Q: A methionine sits amid the helices of this site, on a Bacteroidota protein containing a type IV restriction endonuclease Mrr domain. How does the 76-residue minibinder meet it?

The target: MLNENNIVSLLAEHLKRNGYKINQALLTHQQGIDIIAESTKHMLYIEAKGETSSKEDSDRYGDPFNNSQIISHVSRAILASMKILHDKPAGSKTKAGIALPDTPPHRDLVEKVFNPIKTLGIKVFFVSDKNVVEQ

The starting binder: RRRRSREEREEEEEEEERRFRRQWKKAIKRFERALDRFERRNDDGDDDDDDAELLERALMGMVRALQRPYRLEREQ

Modelled complex:
Amino acid sequence: MLNENNIVSLLAEHLKRNGYKINQALLTHQQGIDIIAESTKHMLYIEAKGETSSKEDSDRYGDPFNNSQIISHVSRAILASMKILHDKPAGSKTKAGIALPDTPPHRDLVEKVFNPIKTLGIKVFFVSDKNVVEQ
Amino acid sequence: RRRRSREEREEEEEEEERRFRRQWKKAIKRFERALDRFERRNDDGDDDDDDAELLERALMGMVRALQRPYRLEREQ
Repeated sequence: MLNENNIVSLLAEHLKRNGYKINQALLTHQQGIDIIAESTKHMLYIEAKGETSSKEDSDRYGDPFNNSQIISHVSRAILASMKILHDKPAGSKTKAGIALPDTPPHRDLVEKVFNPIKTLGIKVFFVSDKNVVEQ
Repeated sequence: RRRRSREEREEEEEEEERRFRRQWKKAIKRFERALDRFERRNDDGDDDDDDAELLERALMGMVRALQRPYRLEREQ
């Protein structure tokens, strides 16, 4: 099972292999955008969500999130992406994305709303311990 | 009249950009309010298929508002 810190680490490694410089990759307790990466063409801002709690002090540490939590997490990632795209300077080359665990609950939810997500210009990455898939 | 002055084109582009930003801001606020309502109703952790559908509908409504024949078609 992958917590948010795992998702961030795995995606950052993937982006490095694919020609990005990683400007920022945050741990759960840090404030800000989880990943900021730079290519020659654009800046990429990513919000990441894990499938288990990353909070070591919580009663739920390591416990998988339920379906309502998954819906909330994915929706908050989409909201953050929209705020990034709204706040970008005019003419800037800014892209936004969300990174989610590559599991059936996350894939099934994204599939229901993928056309809107794509139309809004929000990238989706599914992350597992084996690979990263961009949708 | 086949063309407009450079100043007229620049003014129209600036107005379109302001209009798009206002539409985007409104869409963000509507989605955020829908999400706040969803989270308040589901704070006890119960799963509810109707709540997922409500969020899907809010997201689709937002996309339809932004896809009016305007900015998103141009950027695809």

A: That is target M82, touched by binder W24, I28 and M62. The binder's first helix follows the target from S68 to H86, its loop meets target N66 to S68, and its second helix reaches target V113 to L120. Every structure and binding outcome here is computed, not measured. Each design is compared with the reference, meaning the best so far.

Q: Before I order A to M at position 52, does it hurt binding?

A: No, the prediction is essentially neutral. On the second helix, alanine only grazes target I71, while methionine rests against I71 and L109. The added contact brings no evident gain, so the start remains the reference.

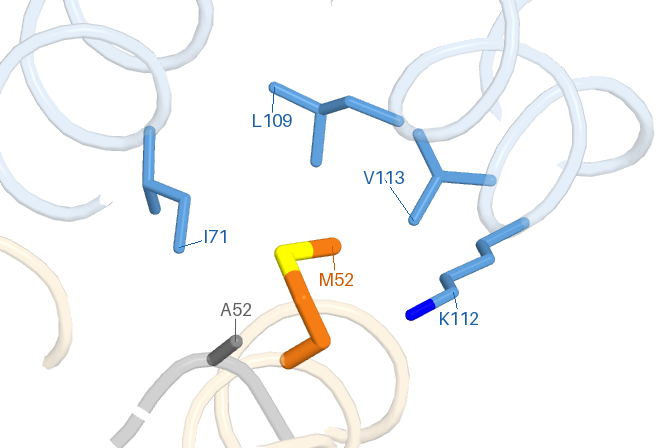
A to M at position 52, with the old side chain gray, the new one orange, and target I71, L109, K112 and V113 blue. These views use one predicted model apiece and draw its polar contacts as dashes; only those that persist from model to model count as bonds in the text.

Q: If we introduce E to H at position 39, should we expect improvement?

A: No, expect a steep decline. This first-helix glutamate hydrogen-bonds to target S72 and forms a salt bridge with R76. Histidine leaves no reliable model of the complex, perhaps because a mostly neutral ring cannot replace that charge pairing. Glutamate stays.

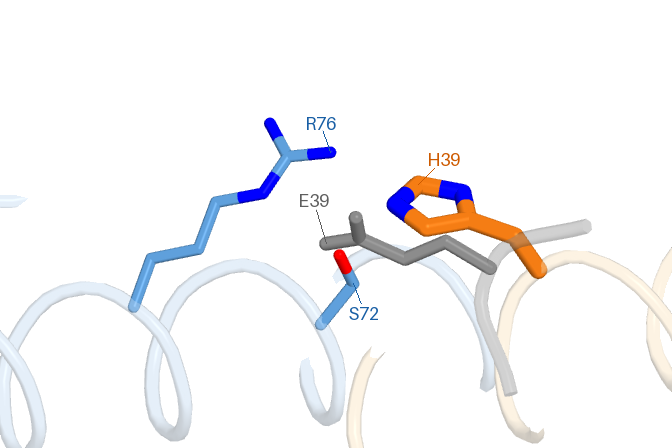
E to H at position 39, beside target S72 and R76.

Q: Does F to V at position 31 reduce affinity?

A: Yes, predicted affinity decreases. Phenylalanine reaches from the first helix to target S75, I78 and L79. Valine makes no lasting contact, probably being too short for this largely hydrophobic patch, and is not kept.

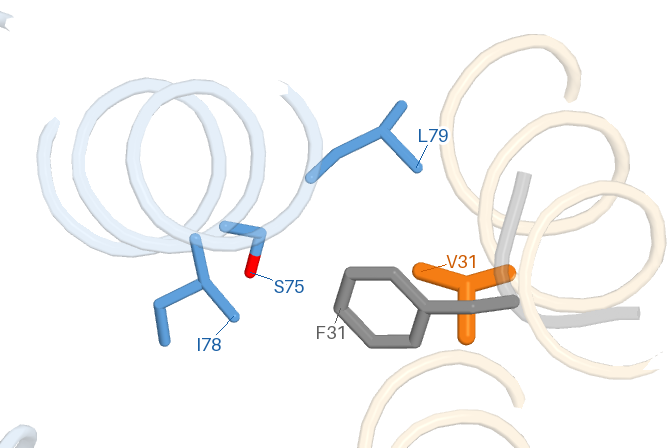
F to V at position 31, with target S75, I78 and L79.

Q: E to I at position 39 with L to V at position 59: good idea or bad?

A: Bad idea; predicted binding drops sharply, and neither is kept. Isoleucine cannot make glutamate's polar bonds to target S72 and R76, and valine shortens a second-helix leucine lying against target I78, V113 and P116. The binder's placement becomes uncertain, and the blame cannot be divided.

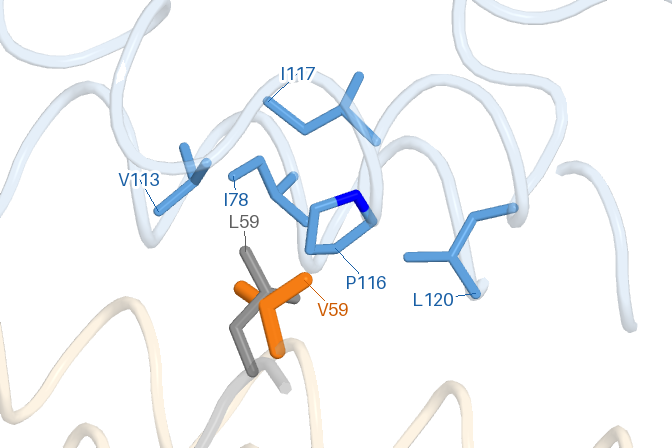
L to V at position 59, with target I78, V113 and P116.

Q: Is binding better after I to A at position 28 and D to T at position 36, or not?

A: Not better; it is predicted to be worse, so the reference stands. Both lie on the first helix. Isoleucine covers target M82, K83 and H86, whereas alanine just brushes L79 and M82. Threonine trades aspartate's salt bridge to target R76 for a hydrogen bond. Either loss could matter.

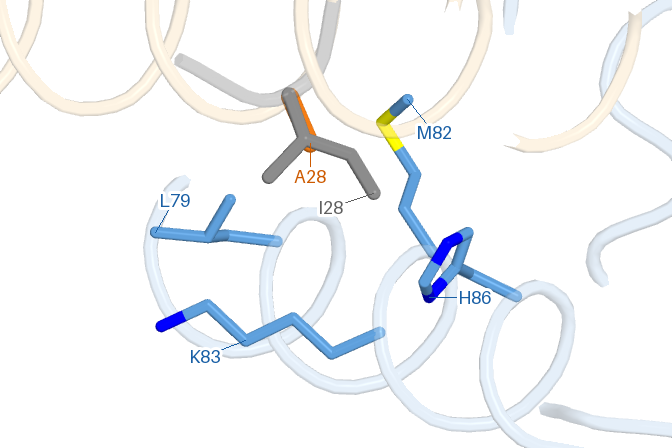
I to A at position 28, with target L79, M82, K83 and H86.

Q: Before I order E to R at position 56, does it hurt binding?

A: No, it is modelled as neutral and is not adopted. Either side chain leans from the second helix onto target V113, suggesting that charge matters little here.

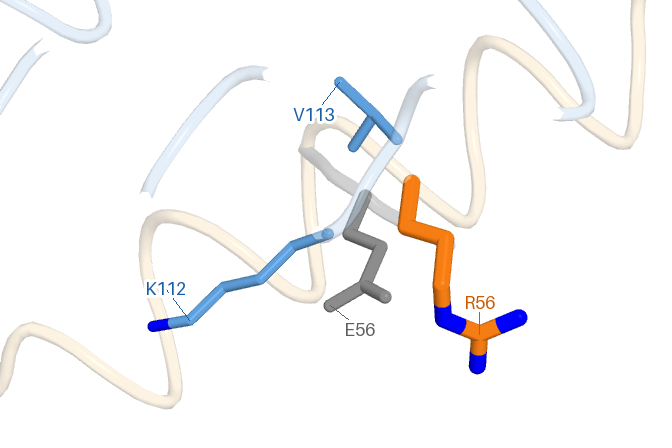
E to R at position 56, near target K112 and V113.

Q: With Y to R at position 70 and E to Q at position 73, should we expect improvement?

A: Yes, improvement is expected, and this design becomes the reference. Both positions lie late in the second helix, without sustained target contact before or after, and binder Q67 loses its contact with target T119. The contacts do not explain the gain.

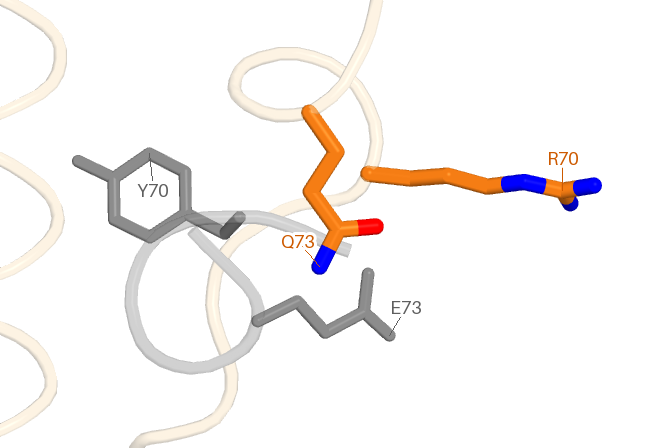
Y to R at position 70 and E to Q at position 73, with the old binder overlaid on the new pose.

Q: Do D to N at position 46 and V to S at position 63 reduce affinity?

A: No, computed affinity seems steady, and the reference is unchanged. In the loop, position 46 loses its backbone hydrogen bond to target S68. On the second helix, valine touches target P116, T119 and L120, but serine keeps only P116. Added packing by binder R21 on target H86 and binder W24 on target L120 may compensate.

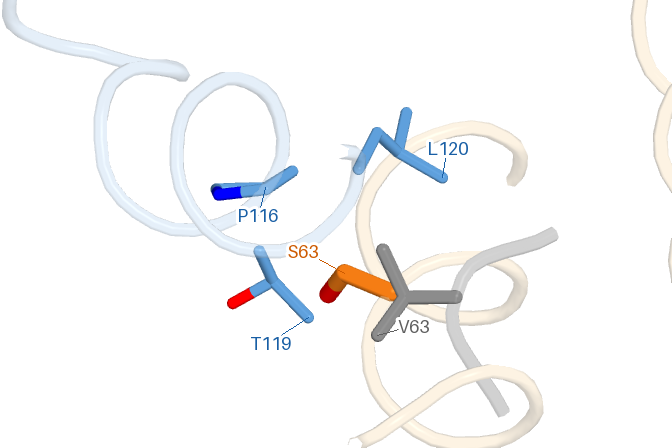
V to S at position 63, with target P116, T119 and L120.

Q: A to L at position 58 with M to F at position 62: good idea or bad?

A: Good idea; predicted affinity rises, and both second-helix substitutions join the reference. Position 58 has no stable target contact either way. At 62, methionine touches target M82, while phenylalanine spans L79 and M82. The ring may cover that hydrophobic surface better, but other contacts rearrange too, and neither substitution is tried alone.

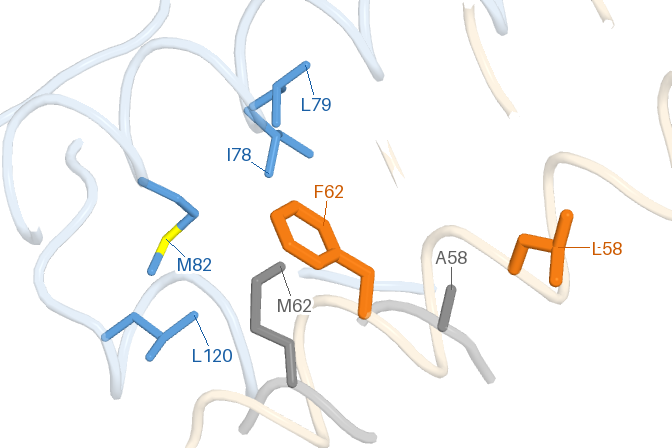
M to F at position 62 and A to L at position 58, with target I78, L79, M82 and L120.

Q: Is binding better after E to R at position 16 and L to E at position 59?

A: No, it is computed to be worse, and both are dropped. Position 16, on the first helix, stays off the interface. Leucine 59 nestles against target S75, I78 and V113, but glutamate only skims K112 and P116, and the binder shifts. A charge probably suits that largely nonpolar spot poorly.

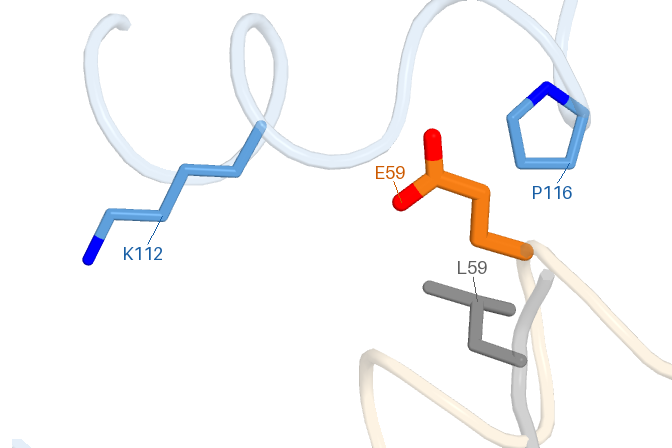
L to E at position 59, near target K112 and P116, with the old binder overlaid on the new pose.

Q: Before I order P to L at position 69, does it hurt binding?

A: No, it is actually predicted to help, and it enters the reference. Neither side chain holds a target contact. Removing proline may regularize the second helix, though that is an inference. Elsewhere, binder E32 gains a salt bridge to target R76, and binder W24 exchanges packing on target M82 for a hydrogen bond to its backbone and contact with L120.

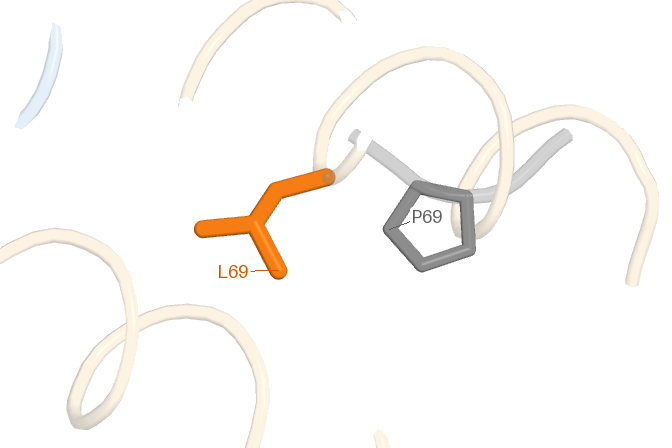
P to L at position 69, with the old binder overlaid on the new pose.

Q: If we introduce F to Y at position 31 and V to G at position 63, should the binder improve?

A: No, expect a large decline, so neither carries forward. Tyrosine keeps phenylalanine's contact with target S75, adds a hydrogen bond to its backbone, and reaches L79 and M82. Valine sits against target M82, V113, P116 and I117, whereas glycine scarcely meets P116 and T119. Since serine is tolerated in an earlier pair, glycine's helix-loosening flexibility is a suspect, but so is tyrosine's hydroxyl.

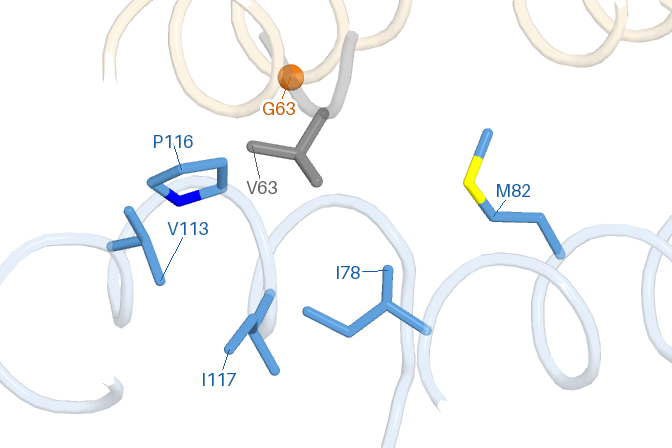
V to G at position 63, with target M82, V113, P116 and I117.

Q: Do D to P at position 47 and Q to V at position 67 reduce affinity?

A: No, modelled affinity holds, as does the reference. Proline forfeits the loop aspartate's hydrogen bonds to target N67 and S68. On the second helix, valine loses glutamine's hydrogen bond to target T119 but extends its packing from P116 to T119 and L120. The effects may cancel, or both may be small.

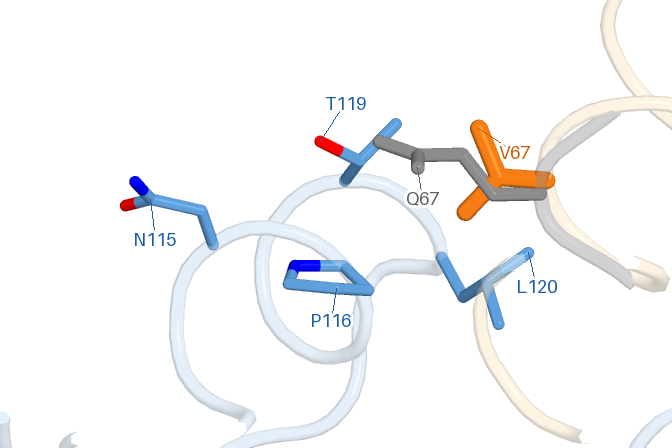
Q to V at position 67, with target P116, T119 and L120.

Q: W to A at position 24 with F to L at position 62: good idea or bad?

A: Bad idea; predicted binding falls a long way, so both aromatics stay. The first-helix tryptophan hydrogen-bonds to the backbone of target M82 and covers L85, H86 and L120, while alanine hardly reaches H86. Leucine loses phenylalanine's hold on target L79 and M82. Uncovering this patch is the likely cause, though each substitution's share is unknown.

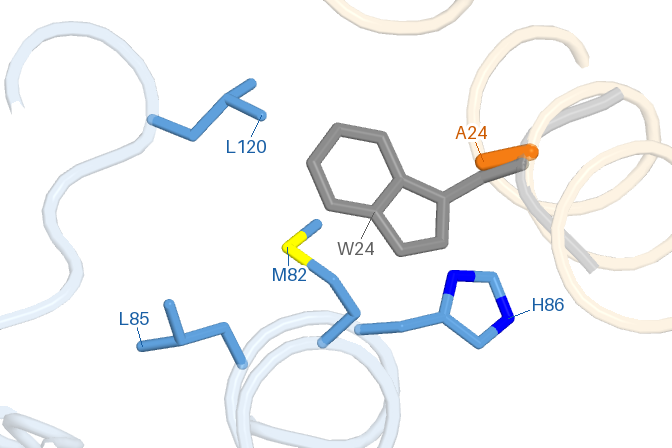
W to A at position 24, with target M82, L85, H86 and L120.

Q: Is binding better after D to A at position 46, or not?

A: Not better; the prediction is unchanged, and so is the reference. Either loop residue only brushes target N66 and S68, so the carboxylate appears dispensable.

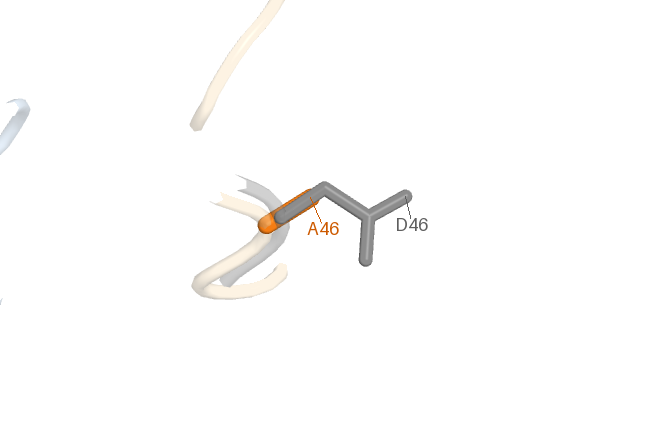
D to A at position 46 of the binder.

Q: Before I order E to Y at position 15 and R to Q at position 40, do they hurt binding?

A: No, they are predicted to be neutral and are left out. Neither first-helix position engages the target before or after. Binder R21 and W24 lose packing on target H86 and L85 respectively, at no apparent cost.

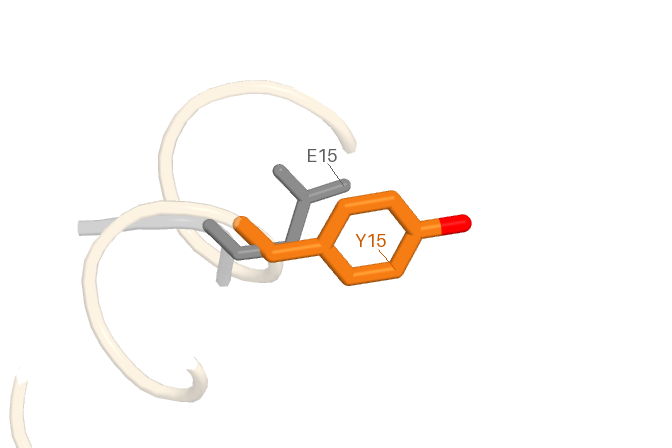
E to Y at position 15 of the binder.

Q: If we introduce R to Y at position 70, should we expect improvement?

A: No, expect no meaningful change, so arginine stays. It now touches target L120, and the restored tyrosine touches T119 as well. Arginine therefore seems unnecessary in this background, despite belonging to an earlier favorable pair.

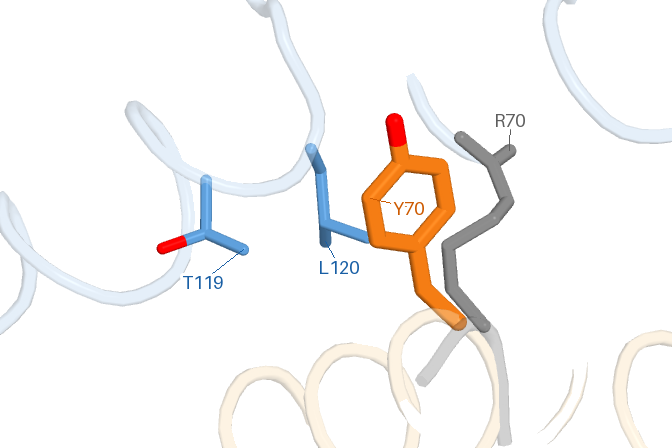
R to Y at position 70, beside target T119 and L120.

Q: Do I to L at position 28 and L to K at position 59 reduce affinity?

A: Yes, predicted affinity decreases greatly, and both are rejected. In the reference, isoleucine fits against target L79, M82 and K83, and leucine against S75, I78 and V113. The new design cannot be placed reliably, so its contacts are unknown. Burying lysine's charge is a plausible cause, though the altered branching at 28 may contribute.

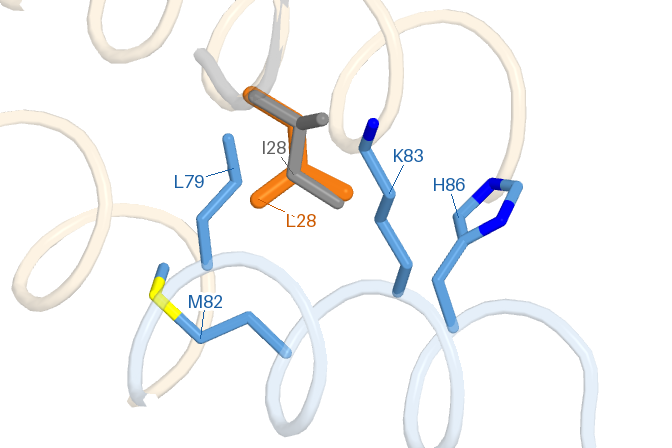
I to L at position 28, with target L79, M82, K83 and H86.

Q: Which design comes out best overall?

A: The current reference: RRRRSREEREEEEEEEERRFRRQWKKAIKRFERALDRFERRNDDGDDDDDDAELLERLLMGFVRALQRLRRLQREQ

It carries A to L at position 58, M to F at position 62, P to L at position 69, Y to R at position 70 and E to Q at position 73. Its predicted binding is far better than the start's, with a confidently modelled interface.

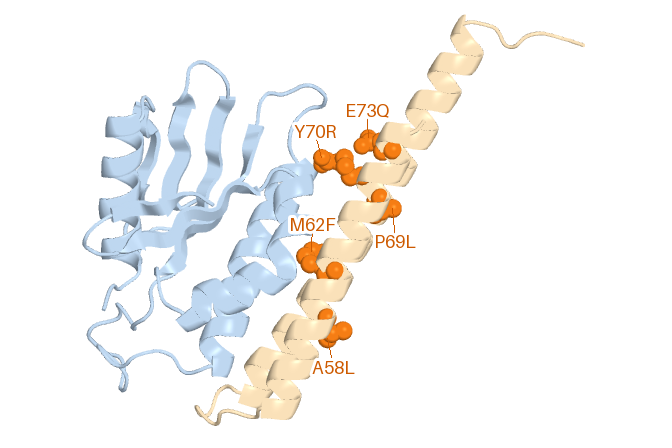
The final complex, with the target pale blue, the binder pale orange and the substituted side chains as orange spheres.

Q: So what does this target want from a binder?

A: The predictions favor broad hydrophobic cover around target I78, L79, M82 and V113. The binder supplies it with aromatics at 24, 31 and 62 and aliphatic side chains at 28, 59 and 63, though most of that evidence comes from paired substitutions. They also favor acidic residues facing target R76, most clearly binder E39, accompanied by E32 and D36, and leucine over proline at binder position 69. Binder positions 46, 52, 56 and 70 tolerate the changes tried. Avoid shrinking the aromatics or replacing the glutamate at 39, and be wary of either charge at 59 or glycine at 63.